The target is an acyl carrier protein from Streptomyces.

Target sequence: MPHYRAKEDHREMQPMSDCYEALAYQLTHSFSIPRKKITPSATLDDVGLDSLGVVELFLSLQEIWGIPLDEGQVTPSLTIAQTATLIEKQLTAARGDTAP

Starting binder sequence: SPEETARRIAQLERYVVLLEDIEAGAEELVARDPGSAERRRLLRTVRTVKRGTKKKLRLAQRGELSESGRKQVVNAVNRLIRVFERLVREALQ

A model of the two together, with the target as the first chain:
Amino acid sequence: MPHYRAKEDHREMQPMSDCYEALAYQLTHSFSIPRKKITPSATLDDVGLDSLGVVELFLSLQEIWGIPLDEGQVTPSLTIAQTATLIEKQLTAARGDTAP
Amino acid sequence: SPEETARRIAQLERYVVLLEDIEAGAEELVARDPGSAERRRLLRTVRTVKRGTKKKLRLAQRGELSESGRKQVVNAVNRLIRVFERLVREALQ
């Protein structure tokens, strides 16, 4: 029964909707941001990330996903939802197709 | 505490010096292969981390740097070093 490993893992995530949840998970666990501050409309700045934090976030996600991620389009003024959308675009581009 | 503040300042000052060295190395990597998007991204990332680290250093000098802010620098620099070292190794092959 490997389909659940006590916590969310990459095998049980829906690719498109799960990018937001993967991002929220990293913000809470790697950046110690209280979960209640993490909403789709909150900016990265609102939750305490500056440009340094954005770099750290993207480097960490790159290691998890095994895909190069470029933070050059991301500023702390983007919302968490907008950031998730940009990451989804980069993941889709890296695979060379779009899952239906 | 004054001792913890002094340690945070010293640590961040050392990181700024290190980041200047990494920046010089990244500039050389880009100069030797200007078409490499990955090397250009590394250089941009190093510069962003250096600016952010200097900002945290100013906060530390005012006694305003949190442990979370210090950890952000440490984690970002450690990850950045891994990327830099990999690209240096690839350039030497």
């Amino acid at each position: 029964m490997p389909h659940y490993r006590a916590k969310e893992d990459h095998r049980e995530m829906q690719p498109m909707s799960d990018c937001y949840e993967a991002l929220a998970y990293q913000l809470t666990h790697s950046f110690s941001i209280p979960r209640k501050k993490i909403t789709p409309s909150a900016t990265l700045d609102d939750v305490g990330l500056d440009s340094l934090g954005v770099v750290e976030l993207f480097l960490s996600l790159q290691e998890i996903w095994g895909i190069p991620l470029d933070e050059g389009q991301v500023t702390p003024s983007l919302t968490i939802a907008q950031t998730a959308t940009l990451i989804e675009k980069q993941l889709t581009a890296a695979r060379g197709d779009t899952a239906p | 505490s004054p001792e913890e503040t002094a340690r945070r300042i010293a640590q961040l000052e050392r990181y700024v010096v290190l980041l200047e060295d990494i920046e010089a190395g990244a500039e050389e990597l880009v100069a030797r292969d200007p078409g490499s998007a990955e090397r250009r991204r590394l250089l941009r990332t190093v510069r962003t981390v250096k600016r952010g680290t200097k900002k945290k250093l100013r906060l530390a000098q005012r006694g305003e740097l949190s442990e979370s802010g210090r950890k952000q620098v440490v984690n970002a620099v450690n990850r950045l070093i891994r990327v830099f070292e990999r690209l240096v190794r690839e350039a030497l092959q």

All structures and binding effects described here come from prediction rather than measurement.

## Trial 1: R7→E and N75→H

Problem: With the starting binder as the parent sequence, what do its mutations R7→E in helix 1 and N75→H in helix 3 do?

Solution: The variant is predicted to bind worse. Position 7 has no lasting target contact in either form, and histidine keeps the asparagine's hydrogen bond and packing with target E56. The contacts do not explain the decline, and the parent sequence stays.

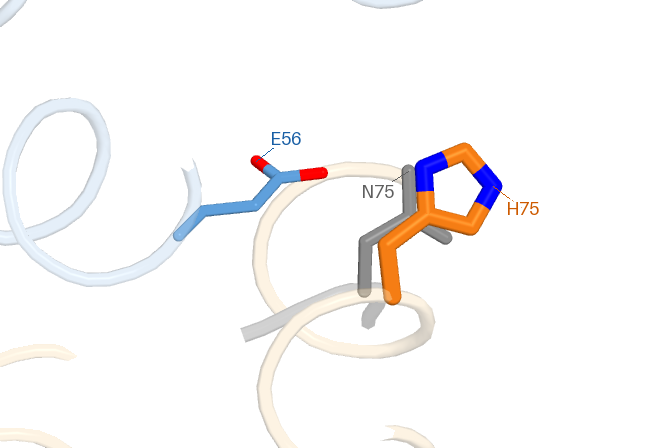
N75→H beside target E56, with the old side chain in gray, the new in orange and target residues in blue. These views use one predicted model apiece and draw its polar contacts as dashes; a bond that most other predictions lack is treated as absent in the text.

## Trial 2: R41→Q and R79→Q

Problem: What follows from R41→Q in binder helix 2 together with R79→Q in helix 3?

Solution: The pair is computed to be highly unfavorable. R41 lies against target D70, while R79 rests along target L59 and S60 and forms a salt bridge with E63. The glutamines remove positive charge facing acidic residues, and the variant cannot be placed reliably on the target. This trial alone cannot separate the mutations.

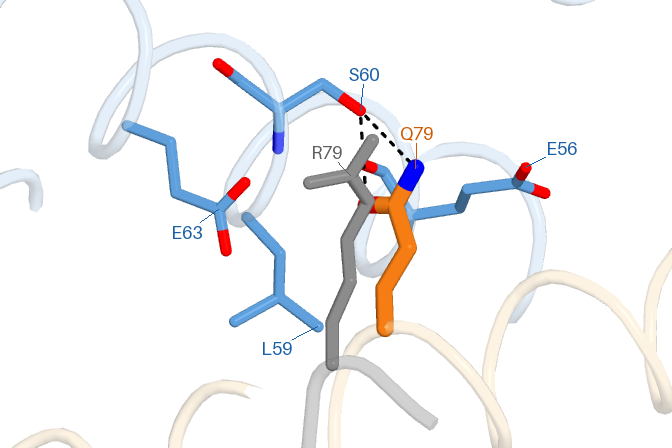
R79→Q with target E56, L59, S60 and E63.

## Trial 3: K56→V and A76→F

Problem: How does the binder fare with K56→V in helix 2 and A76→F in helix 3?

Solution: It is predicted to bind much worse, and its position on the target becomes uncertain. Both original residues touch target L52, and K56 also forms a salt bridge with target D50. Valine cannot make that bridge, and phenylalanine may crowd a space that suits alanine. Either could be responsible.

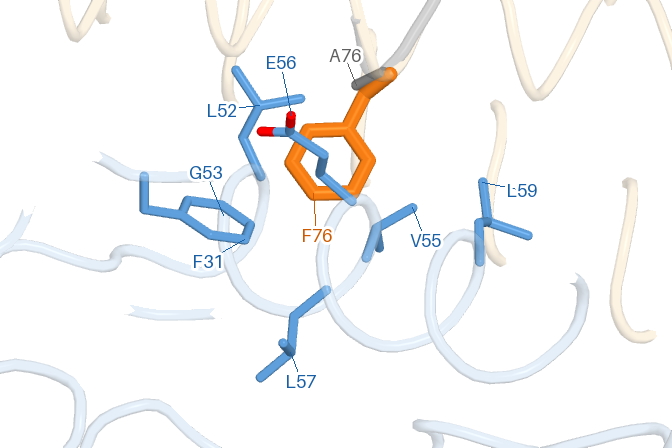
A76→F, overlaid on the parent's pose, near target F31, L52, V55 and E56.

## Trial 4: R82→K

Problem: What is the effect of R82→K in binder helix 3?

Solution: The mutation is computed to be unfavorable. Lysine keeps the salt bridge to target E63, so charge alone does not account for the result. Arginine's longer reach and broader hydrogen-bonding tip may suit the carboxylate better.

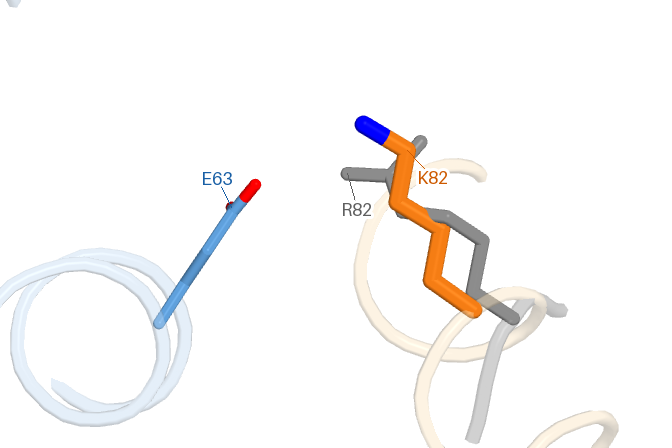
R82→K beside target E63.

## Trial 5: R79→S

Problem: What happens with R79→S in binder helix 3?

Solution: The variant is predicted to bind far worse, with no dependable binding arrangement. Serine is neutral and short, so it probably replaces neither arginine's salt bridge to target E63 nor its contact with L59 and S60.

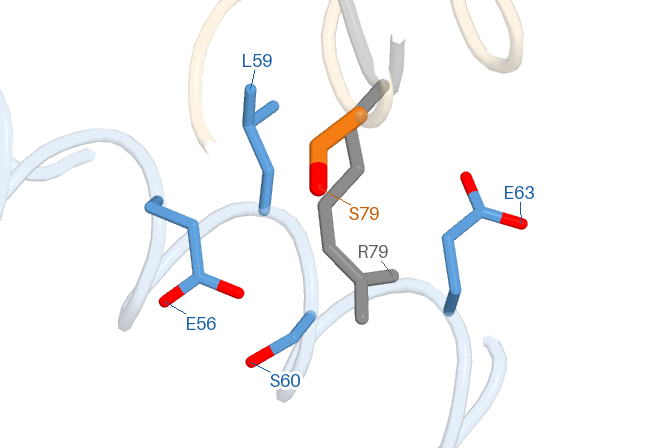
R79→S with target E56, L59, S60 and E63.

## Trial 6: R79→G

Problem: How does R79→G at the same binder position compare with the parent sequence?

Solution: It is computed to be strongly unfavorable, and the complex is again poorly defined. Glycine offers no side chain to target L59, S60 or E63. It can also loosen a helix, though serine's result suggests that losing arginine is explanation enough.

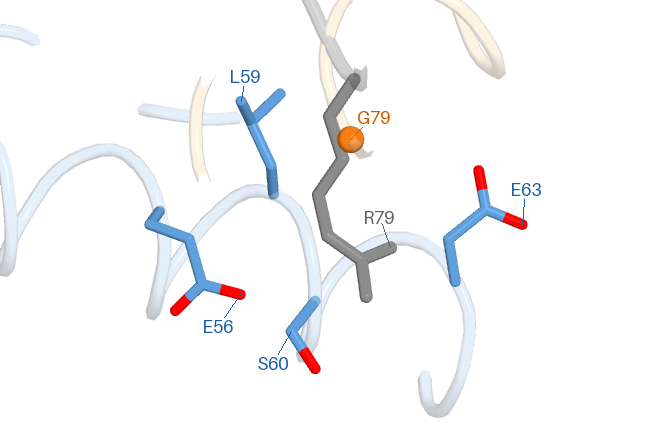
R79→G with target E56, L59, S60 and E63.

## Trial 7: R79→Q

Problem: What does R79→Q do when binder R41 is left in place?

Solution: This variant is predicted to bind much worse and has no reliable placement. Glutamine keeps some of arginine's length but cannot form a salt bridge with target E63. This mutation could therefore account for trial 2 by itself, leaving the effect of R41→Q unknown.

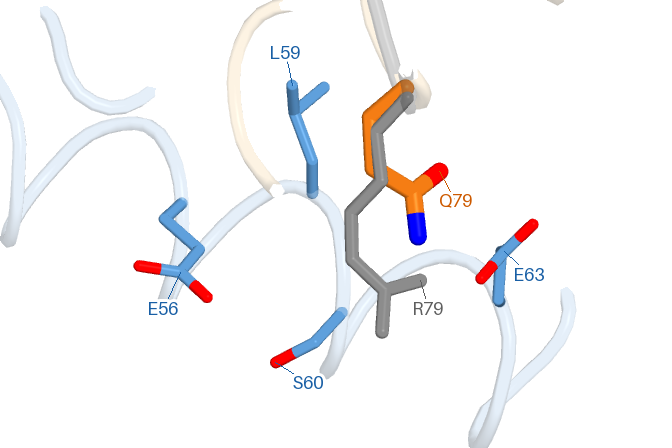
R79→Q, overlaid on the parent's pose, with target E56, L59, S60 and E63.

## Trial 8: T48→I and R79→N

Problem: What comes of combining T48→I in binder helix 2 with R79→N?

Solution: The combination is computed to be very unfavorable. T48 touches target V55, a plausible partner for isoleucine, but the modelled complex is too uncertain to show the new contacts. Asparagine lacks arginine's reach and charge toward target E63, which may mask any effect of T48→I.

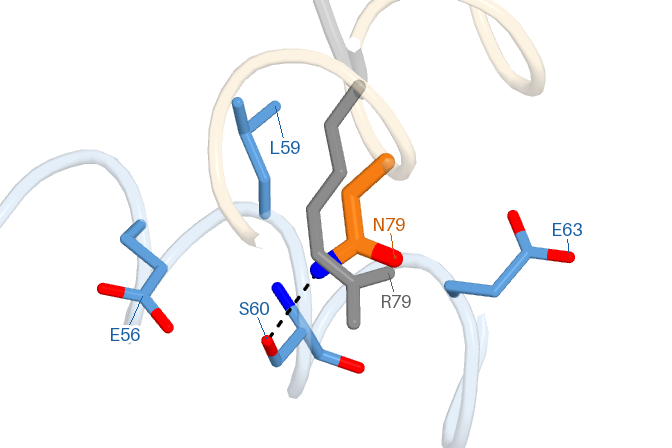
R79→N with target E56, L59, S60 and E63.

## Trial 9: S68→N and R82→F

Problem: How do S68→N and R82→F, both in binder helix 3, affect the design?

Solution: Together they are predicted to make it bind worse. S68 has no persistent target contact, and asparagine only grazes target G48. Phenylalanine leans against target E63 where arginine made a salt bridge. Losing that bridge is a plausible cause, though neither mutation is tested alone.

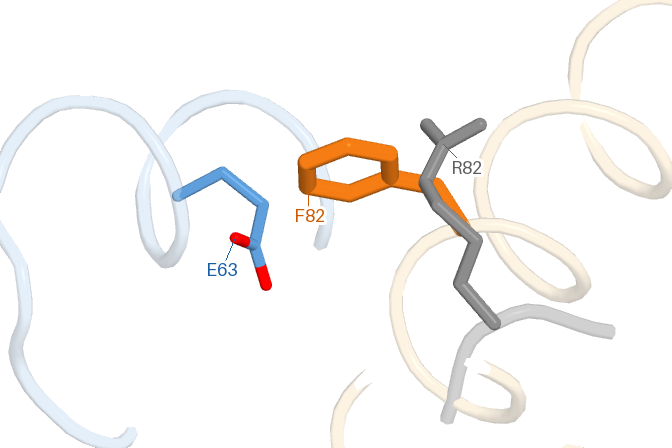
R82→F beside target E63.

## Trial 10: G52→F and R79→S

Problem: What results from G52→F in binder helix 2 alongside R79→S?

Solution: The variant is predicted to bind far worse. Binder G52 only brushes target L52, and the position of its aromatic replacement is unclear because no trustworthy complex emerges. R79→S alone already causes a large decline, so little can be learned about G52→F. The starting binder remains the parent sequence.

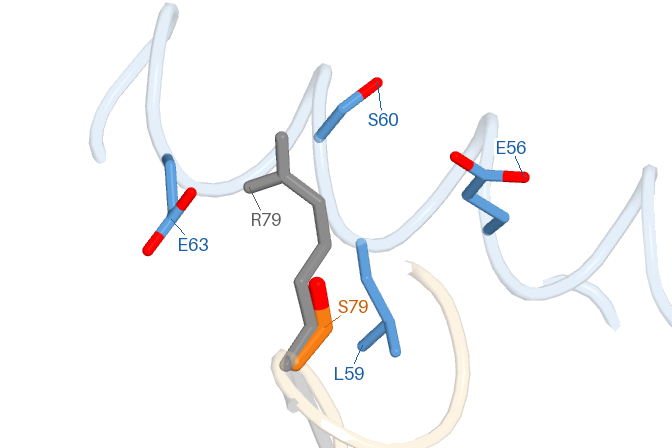
R79→S, overlaid on the parent's pose, with target E56, L59, S60 and E63.

## Trial 11: T45→M and G52→E

Problem: What do T45→M and G52→E, both in binder helix 2, bring about?

Solution: The pair is computed to be favorable and becomes the parent sequence. Methionine trades threonine's hydrogen bond to target E71 for packing against V55, L59 and E71. Glutamate contacts target S51 and L52 where glycine hardly reached, although it brings a negative charge close to target D50.

Elsewhere, binder R44 gains a salt bridge to target E71, binder Q72 meets target L52, and binder L80 meets target L59, while binder K56 loses touch with target L52. Fuller coverage of the target's hydrophobic side chains may outweigh the repulsion, but neither mutation can be credited separately.

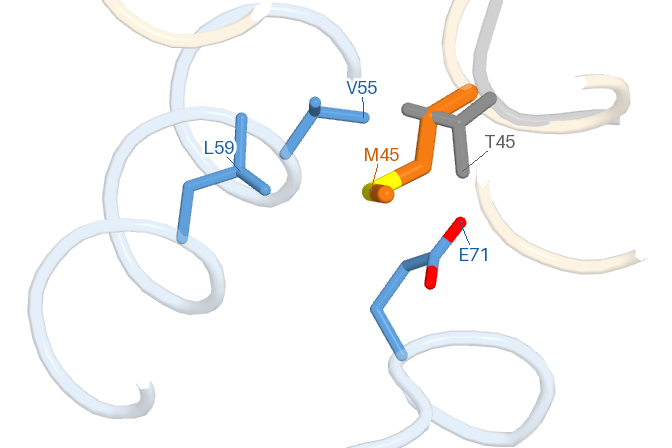
T45→M with target V55, L59 and E71.

## Trial 12: L80→I

Problem: How does L80→I in binder helix 3 compare with the new parent sequence?

Solution: It is predicted to bind about equally well. Both residues contact target L59 and have similar size and hydrophobicity, so the shifted branch point seems to matter little. L80 is retained.

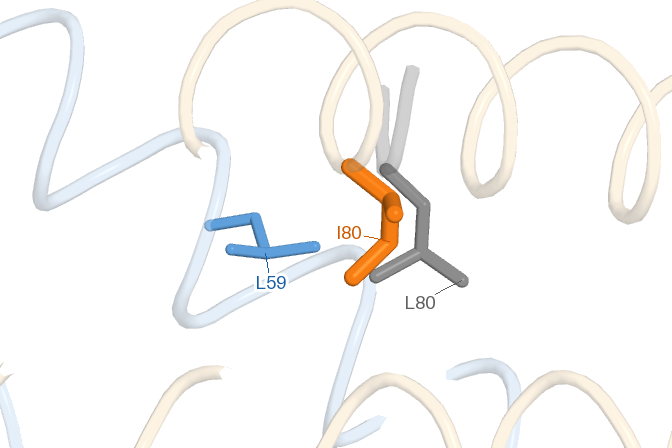
L80→I beside target L59.

## Trial 13: E38→G and N75→L

Problem: What happens when E38→G in binder helix 2 accompanies N75→L in helix 3?

Solution: The result is computed to be highly unfavorable. Glycine gives up the glutamate's contact with target P68, and leucine only skims target E56, against which asparagine sat. Both sites lose contact, and a nonpolar group is a poor chemical match for E56, but each mutation's share is unknown.

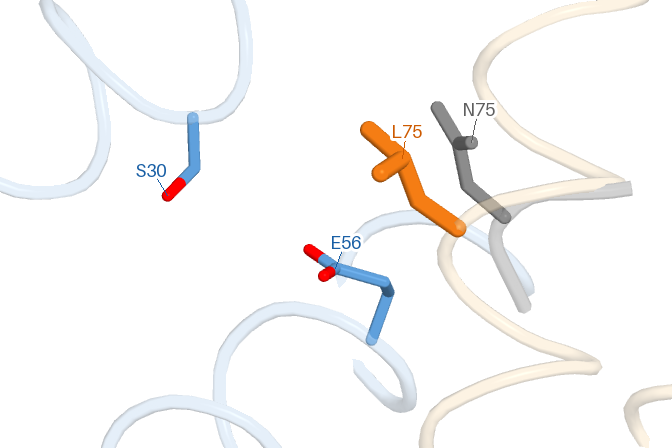
N75→L with target S30 and E56.

## Trial 14: E38→D and R82→F

Problem: What is the outcome of E38→D with R82→F in the binder?

Solution: The design is predicted to bind much worse. Aspartate still touches target P68, whereas phenylalanine loses the salt bridge to target E63 and finds no stable partner. With trials 4 and 9, this suggests a preference for arginine at binder position 82, although E38→D may contribute.

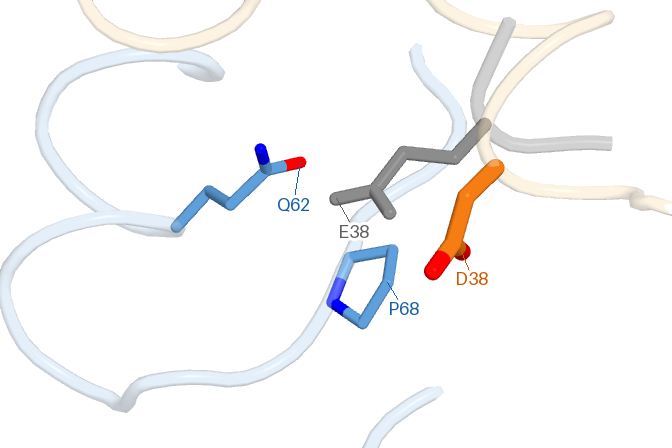
E38→D with target Q62 and P68.

## Trial 15: R41→H

Problem: What does R41→H in binder helix 2 change?

Solution: The mutation is computed to be unfavorable. In this parent sequence, arginine hydrogen bonds to the backbone of target L69 and lies against L69 and D70. Histidine touches and hydrogen bonds to D70 but loses L69. Being shorter and mostly neutral, it probably suits this acidic loop less well.

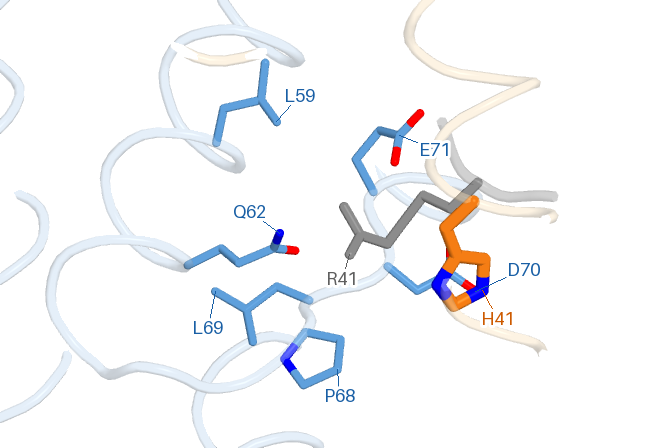
R41→H near target P68, L69, D70 and E71.

## Trial 16: R79→W

Problem: How does the binder respond to R79→W?

Solution: It is predicted to bind far worse. Tryptophan lies against target L59, S60, E63 and I64, but cannot keep arginine's salt bridge to E63.

The surroundings shift too. Binder V83 touches target E63 and binder R86 forms a salt bridge with it. Binder Q72 leaves target L52 for a hydrogen bond to the G48 backbone, binder E38 loses target P68, and binder E52 moves away from target D50. The new contacts apparently cannot replace a residue that supplies both packing and positive charge at position 79.

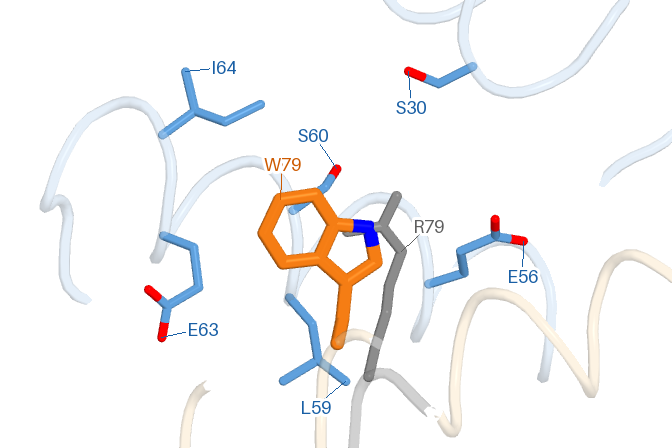
R79→W with target L59, S60, E63 and I64.

## Trial 17: R44→H

Problem: What follows from R44→H in binder helix 2?

Solution: The mutation is computed to be strongly unfavorable. Arginine forms salt bridges with target D70 and E71, while histidine makes only glancing contact with E71. Binder M45 also loses target V55. Binder K56 and V73 gain contact with target L52, and binder E52 leaves the vicinity of target D50, but these changes seem not to offset the lost bridges.

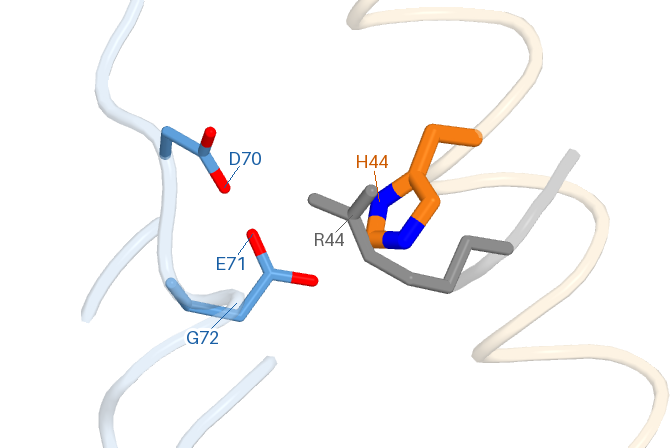
R44→H with target D70, E71 and G72.

## Trial 18: R79→E and L80→I

Problem: What do the adjacent binder mutations R79→E and L80→I do together?

Solution: The variant is predicted to bind much worse, and its placement is unresolved. L80→I alone is about neutral and keeps contact with target L59, so R79→E is the likely cause. It puts negative charge where arginine paired with target E63.

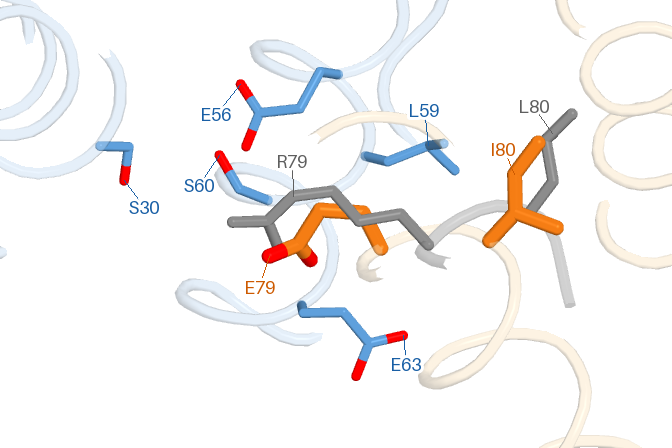
R79→E and L80→I near target E56, L59, S60 and E63.

## Trial 19: Q72→R

Problem: What is the effect of Q72→R in binder helix 3?

Solution: The design is predicted to bind better, and the mutation is kept. Glutamine touches target L52, whereas arginine hydrogen bonds to the backbone of target S30, rests against F31 and forms a salt bridge with E56. Binder K56 also regains contact with target L52. Arginine's length and charge probably let it engage several different partners at once.

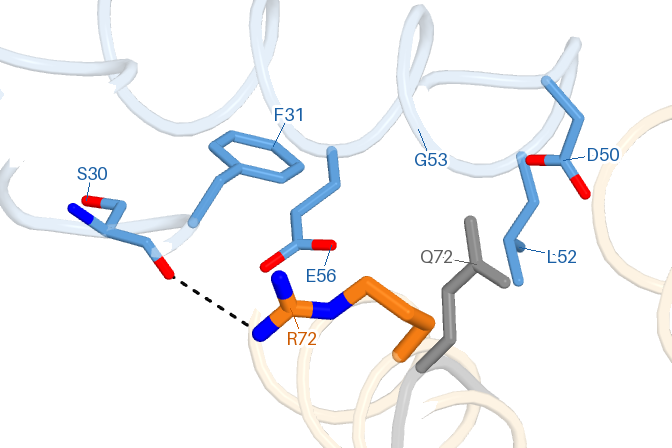
Q72→R with target S30, F31, L52 and E56.

## The resulting design

The best design overall carries T45→M, G52→E and Q72→R. It is predicted to bind far better than the starting binder, and its interface is modelled with confidence.

Final binder sequence: SPEETARRIAQLERYVVLLEDIEAGAEELVARDPGSAERRRLLRMVRTVKRETKKKLRLAQRGELSESGRKRVVNAVNRLIRVFERLVREALQ

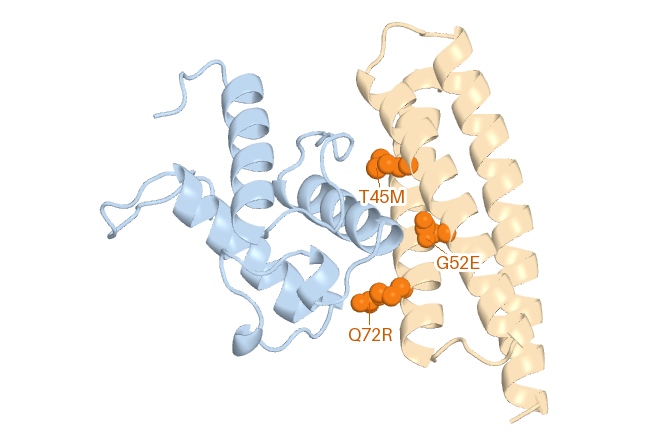
The whole final complex, with the target in pale blue, the binder in pale orange and the side chains that differ from the start as orange spheres.

## What the target wants from a binder

The predictions favor hydrophobic contact with target L52, V55 and L59, supplied by binder M45, V49, A76 and L80 with help from T48. Isoleucine serves about as well as leucine at position 80. Binder E52 adds packing despite its closeness to target D50, but its value apart from M45 is untested.

Around this patch, the predictions favor long, positive binder side chains facing the target's acidic residues: R79 and R82 at E63, R44 at D70 and E71, R41 beside D70, and R72 at E56. Binder K56 pairs with target D50, N75 provides a polar partner for target E56, and E38 touches target P68, though these positions are changed only in combinations.

Above all, the predictions argue against replacing binder R79 or R44, since every substitution tried there comes with a large loss in computed binding. They also disfavor histidine at position 41 and even lysine at position 82. Bulk or positive charge alone appears insufficient at these sites, where arginine offers reach, charge and hydrogen bonding together.